The target is a Fis family transcriptional regulator from Burkholderia: MKRRHPLTKAHLLPLPAALVRQQQLRHHVALSMLLDQRAGPTQLAILLNVVEITYLLTSSAEVETVSLARFRQAEMALEACFGQLGEGSVTREFAQREAIEQILAVHDEQLLSVPSHRYLEAQERAKQLADARRSVIPDRS

The starting binder is a 114-residue nanobody: QVQLVETGGGLVQPGGSLRLSCTASGFSISDQRMTWYRQAPGKQRELVAVISHDGGSTNYTDSVRGRFTISRDNTKNMVYLQMNSLKPEDTAVYYCNVRMLLSWGQGTQVTVSS

Structure prediction before any mutation:
């Protein structure tokens, strides 16, 4: 009888620590570049993905750590930055610094604690909606 | 072949009004957040207005809030920008876009001059 129960339990384990550190570094380097007005398409895509994954993991939790309004503010500001990219990197100060910093701080903690399957499911859902050009962050009206 | 075609620009005096239209083809806008941008000569393209997929939520950059209104007609696959109380600083090429699409249409020129 092969490893049926360990595969189920592996889905419940948090992400490996090395992967967590790699992802946290990747996210914060992208944020640093955005705040220094040097972000290009790659950095904006990384940050938008982090905003979306943070939302998906937050919306499935019993405790709201970031408001829907904060997620929408960060998303809109990042989308505005995509409008600038026809002339290279972002050249304007990012208007929602506090929102994006709060979101990344929350996501740093999520990477340390969420079960691996929830993280993978959130990534898959965000990718599906991104392929359809839809936001994972709902409009409340 | 996703395309967005902007129309409705023109020359108008300060205080005047224009209504821009954005016609989408190659995809349906009914599931999509849609955005108007503008680019003034020598400046970076900037976000002007955003509208949710069902039209229930809108947002605007501060310089146009209260003067511009974004709207949509999903049955015609169109997005609109009603521009009132136009000022010389509104002079720009206006573009519509859909989430994260990096290609742009030709835009429509709006010129506000006396």
């Amino acid at each position: 009888m092969k490893r049926r129960h360990p595969l189920t339990k592996a889905h419940l384990l948090p992400l490996p620590a090395a992967l967590v550190r790699q992802q946290q570094l990747r996210h914060h380097v992208a944020l640093s570049m955005l705040l220094d007005q040097r972000a290009g398409p790659t950095q904006l895509a990384i940050l938008l993905n982090v905003v979306e994954i943070t939302y998906l993991l937050t919306s499935s939790a019993e405790v709201e750590t970031v408001s829907l309004a904060r997620f929408r503010q960060a998303e809109m500001a990042l989308e505005a930055c995509f409008g600038q990219l026809g002339e290279g990197s972002v050249t304007r100060e990012f208007a929602q610094r506090e929102a994006i910093e709060q979101i990344l701080a929350v996501h740093d903690e999520q990477l340390l604690s969420v079960p691996s399957h929830r993280y993978l499911e959130a990534q898959e859902r965000a990718k599906q909606l991104a392929d359809a050009r839809r936001s994972v962050i709902p409009d409340r009206s | 072949q996703v395309q967005l075609v902007e129309t409705g620009g023109g020359l108008v005096q300060p205080g005047g009004s224009l209504r821009l239209s954005c016609t989408a083809s190659g995809f349906s806008i009914s599931d999509q957040r849609m955005t108007w941008y503008r680019q003034a000569p020598g400046k970076q393209r900037e976000l002007v207005a955003v509208i949710s997929h069902d039209g229930g939520s809108t947002n605007y950059t501060d310089s146009v809030r209260g003067r511009f209104t974004i709207s949509r007609d999903n049955t015609k696959n169109m997005v609109y920008l009603q521009m009132n109380s136009l000022k010389p600083e509104d002079t720009a090429v206006y573009y519509c876009n859909v989430r994260m699409l990096l290609s742009w249409g030709q835009g429509t020129q709006v010129t506000v001059s006396s």

The site combines acidic helix residues (E52, E75, E79), nonpolar ones (L48, M76, F82) and a loop carrying R133, R134, D139 and R140. Numbering runs sequentially along each chain and follows no antibody scheme. However plausible, the structures and binding effects described here are computed, not measured. Each round makes swaps in the template, the best binder so far, and is judged against it.

## Round 1: positions 99 and 100

Swapping R to G at position 99 and M to F at position 100 makes predicted binding much weaker. In the template's CDR3, R99 forms salt bridges with target E52, E75 and E79, while M100 rests against target L48 and F82. Glycine cannot supply those bridges, though either swap could contribute.

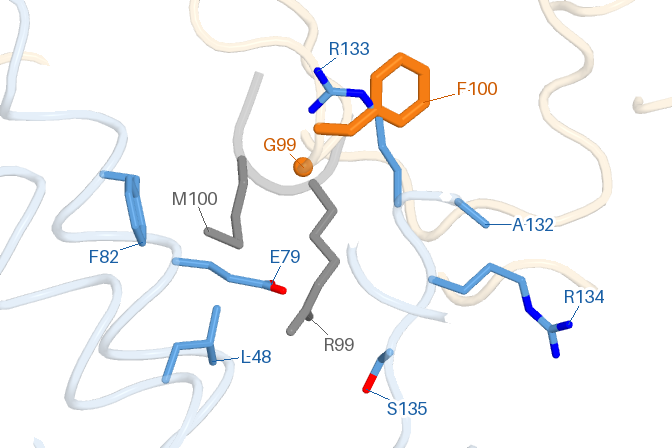
R to G at position 99 and M to F at position 100, overlaid on the template pose, with old side chains gray, new ones orange and target residues, including L48, E79 and F82, blue. In every panel, a dashed line is a polar contact in that particular model; only those that persist from model to model count as bonds in the text.

## Round 2: positions 53 and 101

With H to R at position 53 and L to Y at position 101, predicted binding is weaker. H53 only grazes target D139, and L101 leans on target R133. The variant cannot be placed reliably, so the cause stays open.

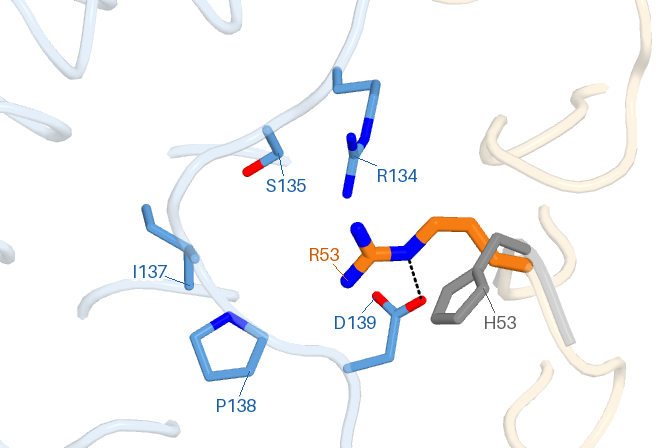
H to R at position 53, with target R134 and D139.

## Round 3: positions 32 and 99

Q to Y at position 32 and R to G at position 99 give much weaker predicted binding. Q32 hydrogen-bonds to the backbone of target A132, a link tyrosine may disturb, but suspicion falls on the repeated loss of R99.

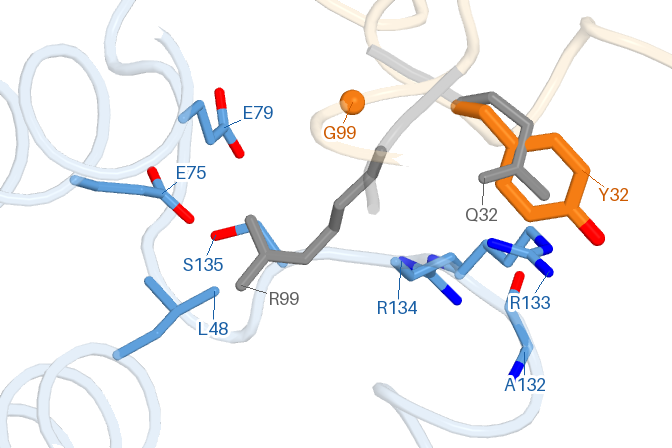
Q to Y at position 32 and R to G at position 99, overlaid near target E79 and A132.

## Round 4: positions 57 and 99

The swaps are S to Q at position 57 and R to Q at position 99, and predicted binding is far weaker. S57 has little contact to lose. Glutamine at 99 is polar but neutral, which suggests that polarity cannot stand in for charge.

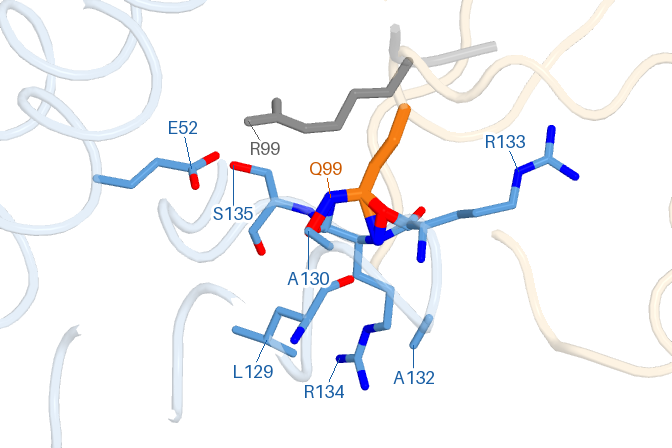
R to Q at position 99, with target E52 and R133.

## Round 5: positions 31 and 33

Changing D to G at position 31 and R to S at position 33 leaves predicted binding much weaker. In CDR1, D31 touches target R134, and R33 pairs with target E75, E79 and D139. Serine is short and uncharged, so losing those pairs is a likely cause.

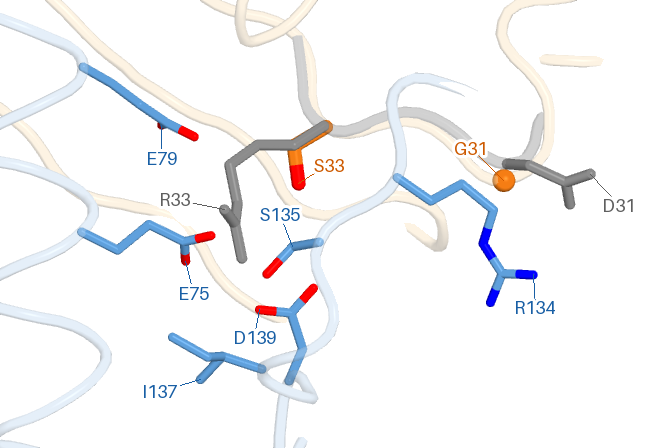
D to G at position 31 and R to S at position 33, overlaid near target E75, E79 and R134.

## Round 6: positions 31 and 52

After D to T at position 31 and S to R at position 52, predicted binding is weaker. S52 lies against target D139, where arginine offers an opposite charge but may lack room. Removing the acidic D31 beside target R134 could also matter.

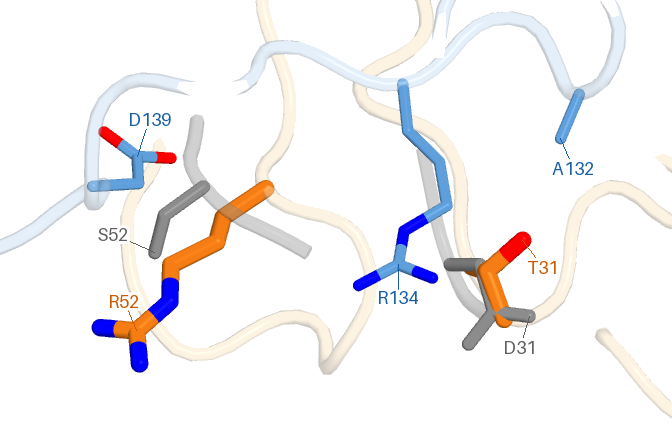
D to T at position 31 and S to R at position 52, with target R134 and D139.

## Round 7: positions 99 and 100

R to D at position 99 and M to E at position 100 make predicted binding far weaker. No dependable pose emerges, but the target glutamates that attract R99 would probably repel these new acids.

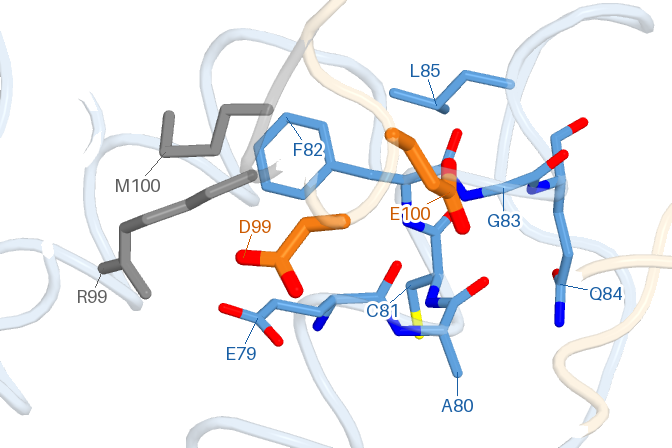
R to D at position 99 and M to E at position 100, overlaid near target E79 and F82.

## Round 8: positions 33 and 102

Pairing R to H at position 33 with L to F at position 102 yields weaker predicted binding. Histidine, shorter and mostly neutral, is unlikely to keep the salt bridges of R33. The effect of enlarging L102 against target F82 cannot be separated out.

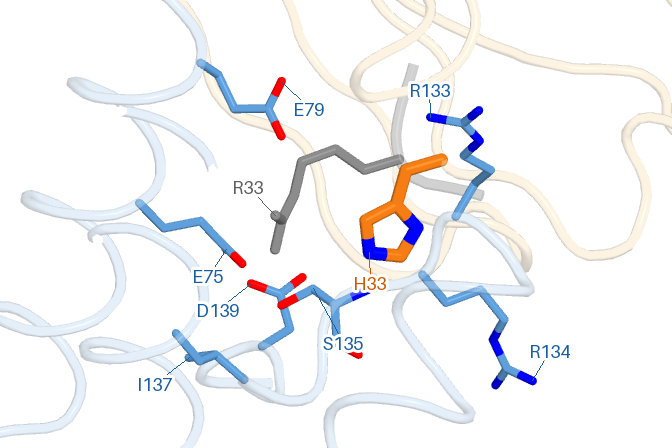
R to H at position 33, with target E75, E79 and D139.

## Round 9: positions 99 and 101

With R to G at position 99 and L to S at position 101, predicted binding comes out weaker. Both original residues lie against target R133, so the smaller replacements presumably give up packing as well as the charge of R99.

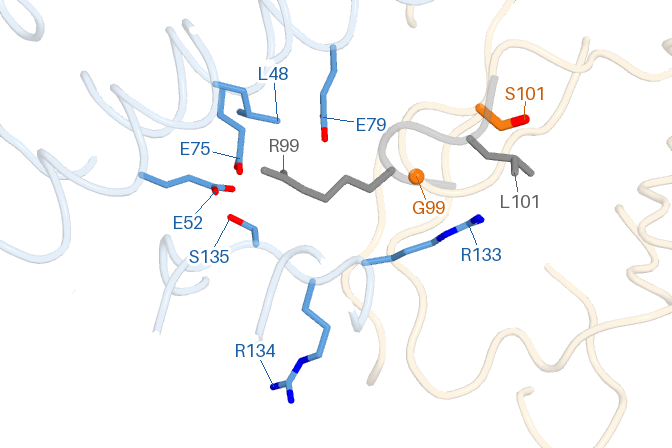
R to G at position 99 and L to S at position 101, with target E52 and R133.

## Round 10: position 99

On its own, R to G at position 99 makes predicted binding much weaker. Removing this side chain, which links the target's glutamates to its R133 to S135 stretch, is enough for a loss like those of rounds 1 and 3. The contacts do not explain the milder result in round 9.

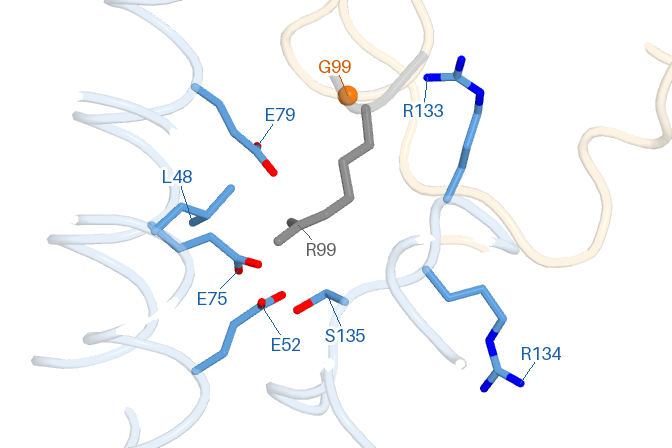
R to G at position 99, overlaid near target E52, E75 and E79.

## Round 11: position 100

A lone swap of M to Y at position 100 gives weaker predicted binding. Flexible methionine fits against target L48 and F82, where a rigid ring may sit poorly, though no trustworthy pose confirms this.

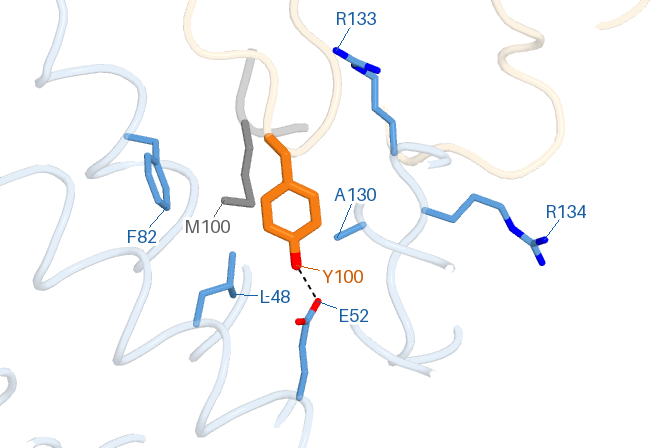
M to Y at position 100, with target L48, E52 and F82.

## Round 12: position 99

For R to D at position 99, predicted binding is far weaker. Reversing the charge probably turns attraction to the target glutamates into repulsion, and this alone could account for round 7.

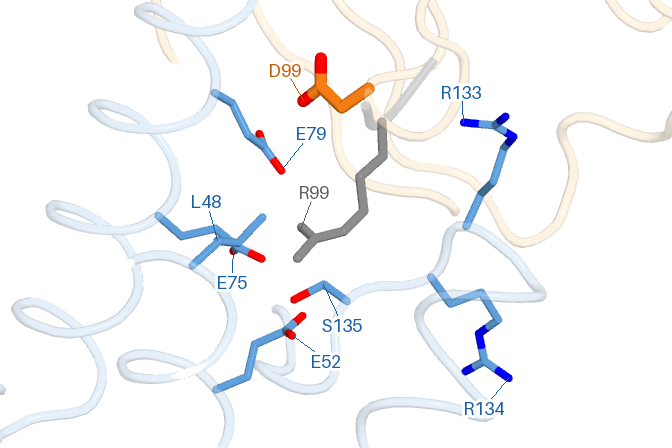
R to D at position 99, overlaid near target E52, E75 and E79.

## Round 13: positions 33 and 99

R to W at position 33 and R to Y at position 99 leave predicted binding much weaker. Aromatic bulk apparently cannot replace the arginines' salt bridges with target E75, E79 and neighbouring acids. The starting binder remains the template.

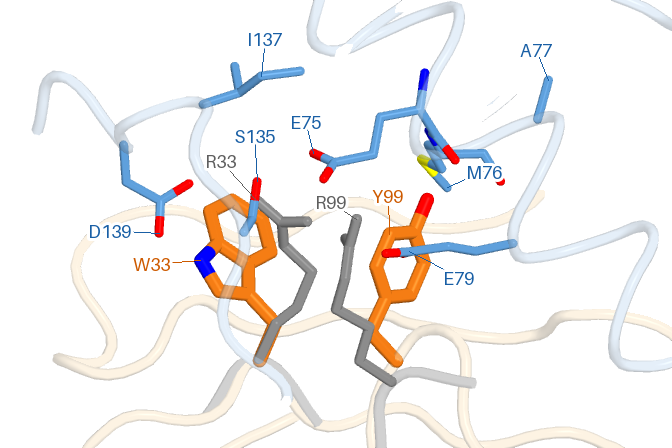
R to W at position 33 and R to Y at position 99, overlaid near target E75, E79 and D139.

## Round 14: positions 32 and 100

With Q to K at position 32 and M to R at position 100, predicted binding is much stronger, and both swaps enter the template. R100 keeps the contact with target L48, trades F82 for A130, and adds a salt bridge to E52 and a backbone hydrogen bond to R133. K32 stays against target R133 but loses the bond to A132, while binder R33 gains contact with target M76. The new charge pair at 100 is an appealing explanation, but neither swap is tested alone.

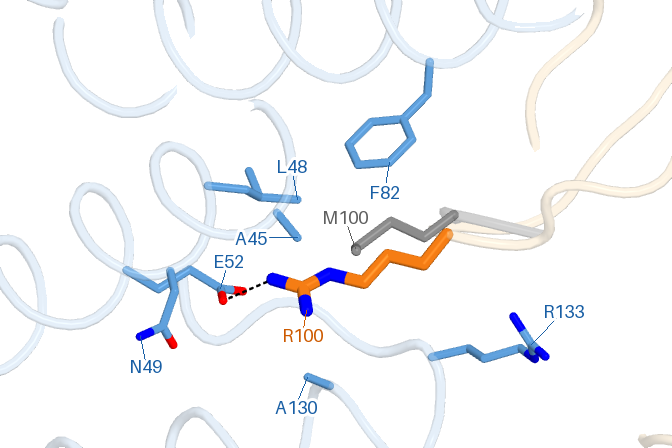
M to R at position 100, with target L48, E52 and A130.

## Round 15: position 57

Swapping S to Y at position 57 results in weaker predicted binding. In the current template, S57 sits against target R140. Tyrosine loses that contact and merely brushes target D139 and S141, perhaps because its ring is too large to settle there.

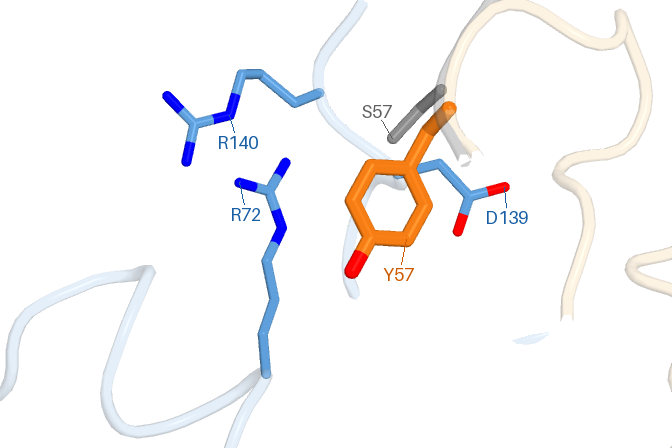
S to Y at position 57, with target R72, D139 and R140.

## Round 16: positions 59 and 101

N to E at position 59 and L to E at position 101 make predicted binding stronger, and both are carried forward. Where N59 has no stable partner, E59 forms a salt bridge with target R140. E101 preserves leucine's packing against target R133 and adds a salt bridge to it. Both acids meet basic loop residues, so either may help. Elsewhere, binder R45 hydrogen-bonds to the backbone of target G83, binder L102 reaches target P41, and R33 leaves target M76.

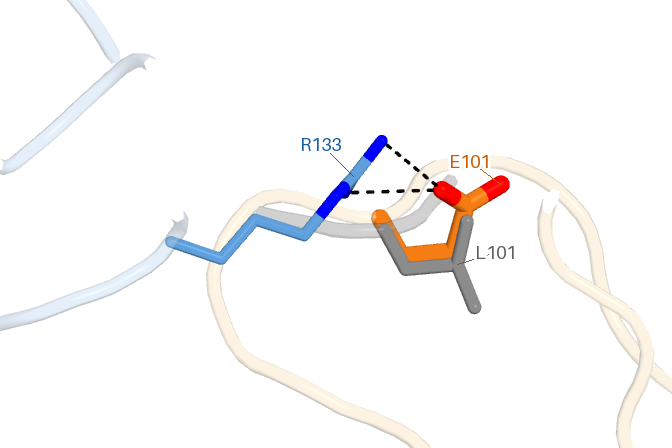
L to E at position 101, with target R133.

## Round 17: position 57

After S to G at position 57, predicted binding is stronger, and the template takes the swap. Glycine only skims target D139, R140 and S141, so its own contacts do not explain the gain. Binder R33, however, adds packing against target E79 and S135 and a backbone-to-backbone hydrogen bond with R133. Binder D31, Q44 and V50 lose their contacts with target R134, T91 and M76, respectively. A small, flexible residue may let the nanobody settle differently, which also fits the tyrosine result.

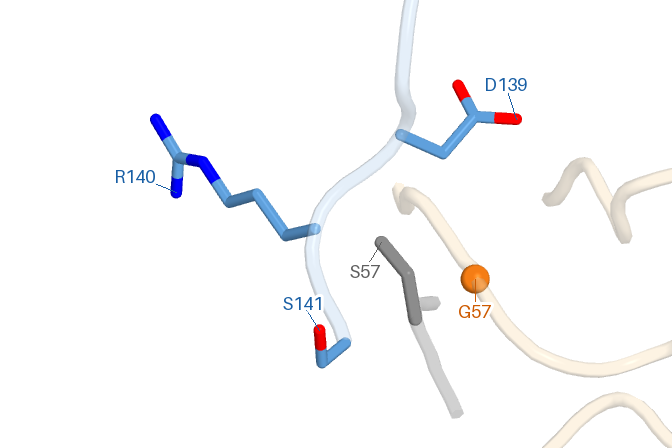
S to G at position 57, with target D139, R140 and S141.

## Round 18: positions 31 and 33

D to Y at position 31 and R to Y at position 33 give far weaker predicted binding. D31 now hardly meets the target, whereas R33 engages target E75, E79 and D139. The variant's pose is uncertain, but the lost charge at 33 is the likelier cause.

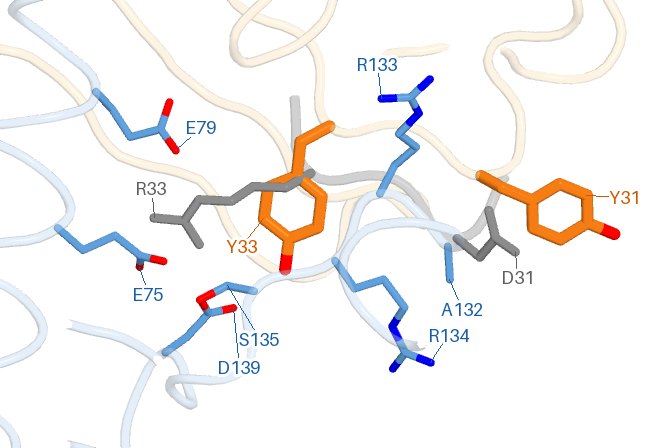
D to Y at position 31 and R to Y at position 33, with target E75, E79 and R134.

## What the target wants

The best design comes from round 17, with predicted binding much stronger than at the start. It carries K32, G57, E59, R100 and E101: QVQLVETGGGLVQPGGSLRLSCTASGFSISDKRMTWYRQAPGKQRELVAVISHDGGGTEYTDSVRGRFTISRDNTKNMVYLQMNSLKPEDTAVYYCNVRRELSWGQGTQVTVSS

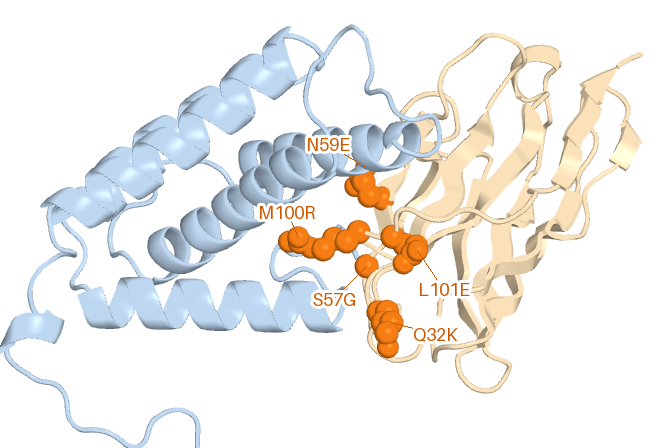
The whole final complex, with the target pale blue, the binder pale orange and side chains that differ from the start as orange spheres.

The predictions favor arginines at binder positions 33, 99 and 100, facing target E52, E75, E79 and D139. The evidence is most direct for R99, since R33 is only removed, and R100 only introduced, alongside other swaps. Opposite the target's R140 and R133, they favor glutamates at 59 and 101, tested as a pair. Glycine suits position 57, and lysine is at least tolerated at 32. Around these, binder Y37, R45, L47, L102 and W104 cover the target helix from E79 to G83.

The predictions argue against neutral or acidic residues at 99, against tyrosine at 57 or 100, and probably against replacing R33. Above all, they favor matching charge locally, with long basic side chains for the acidic helices and acidic ones for the loop's arginines.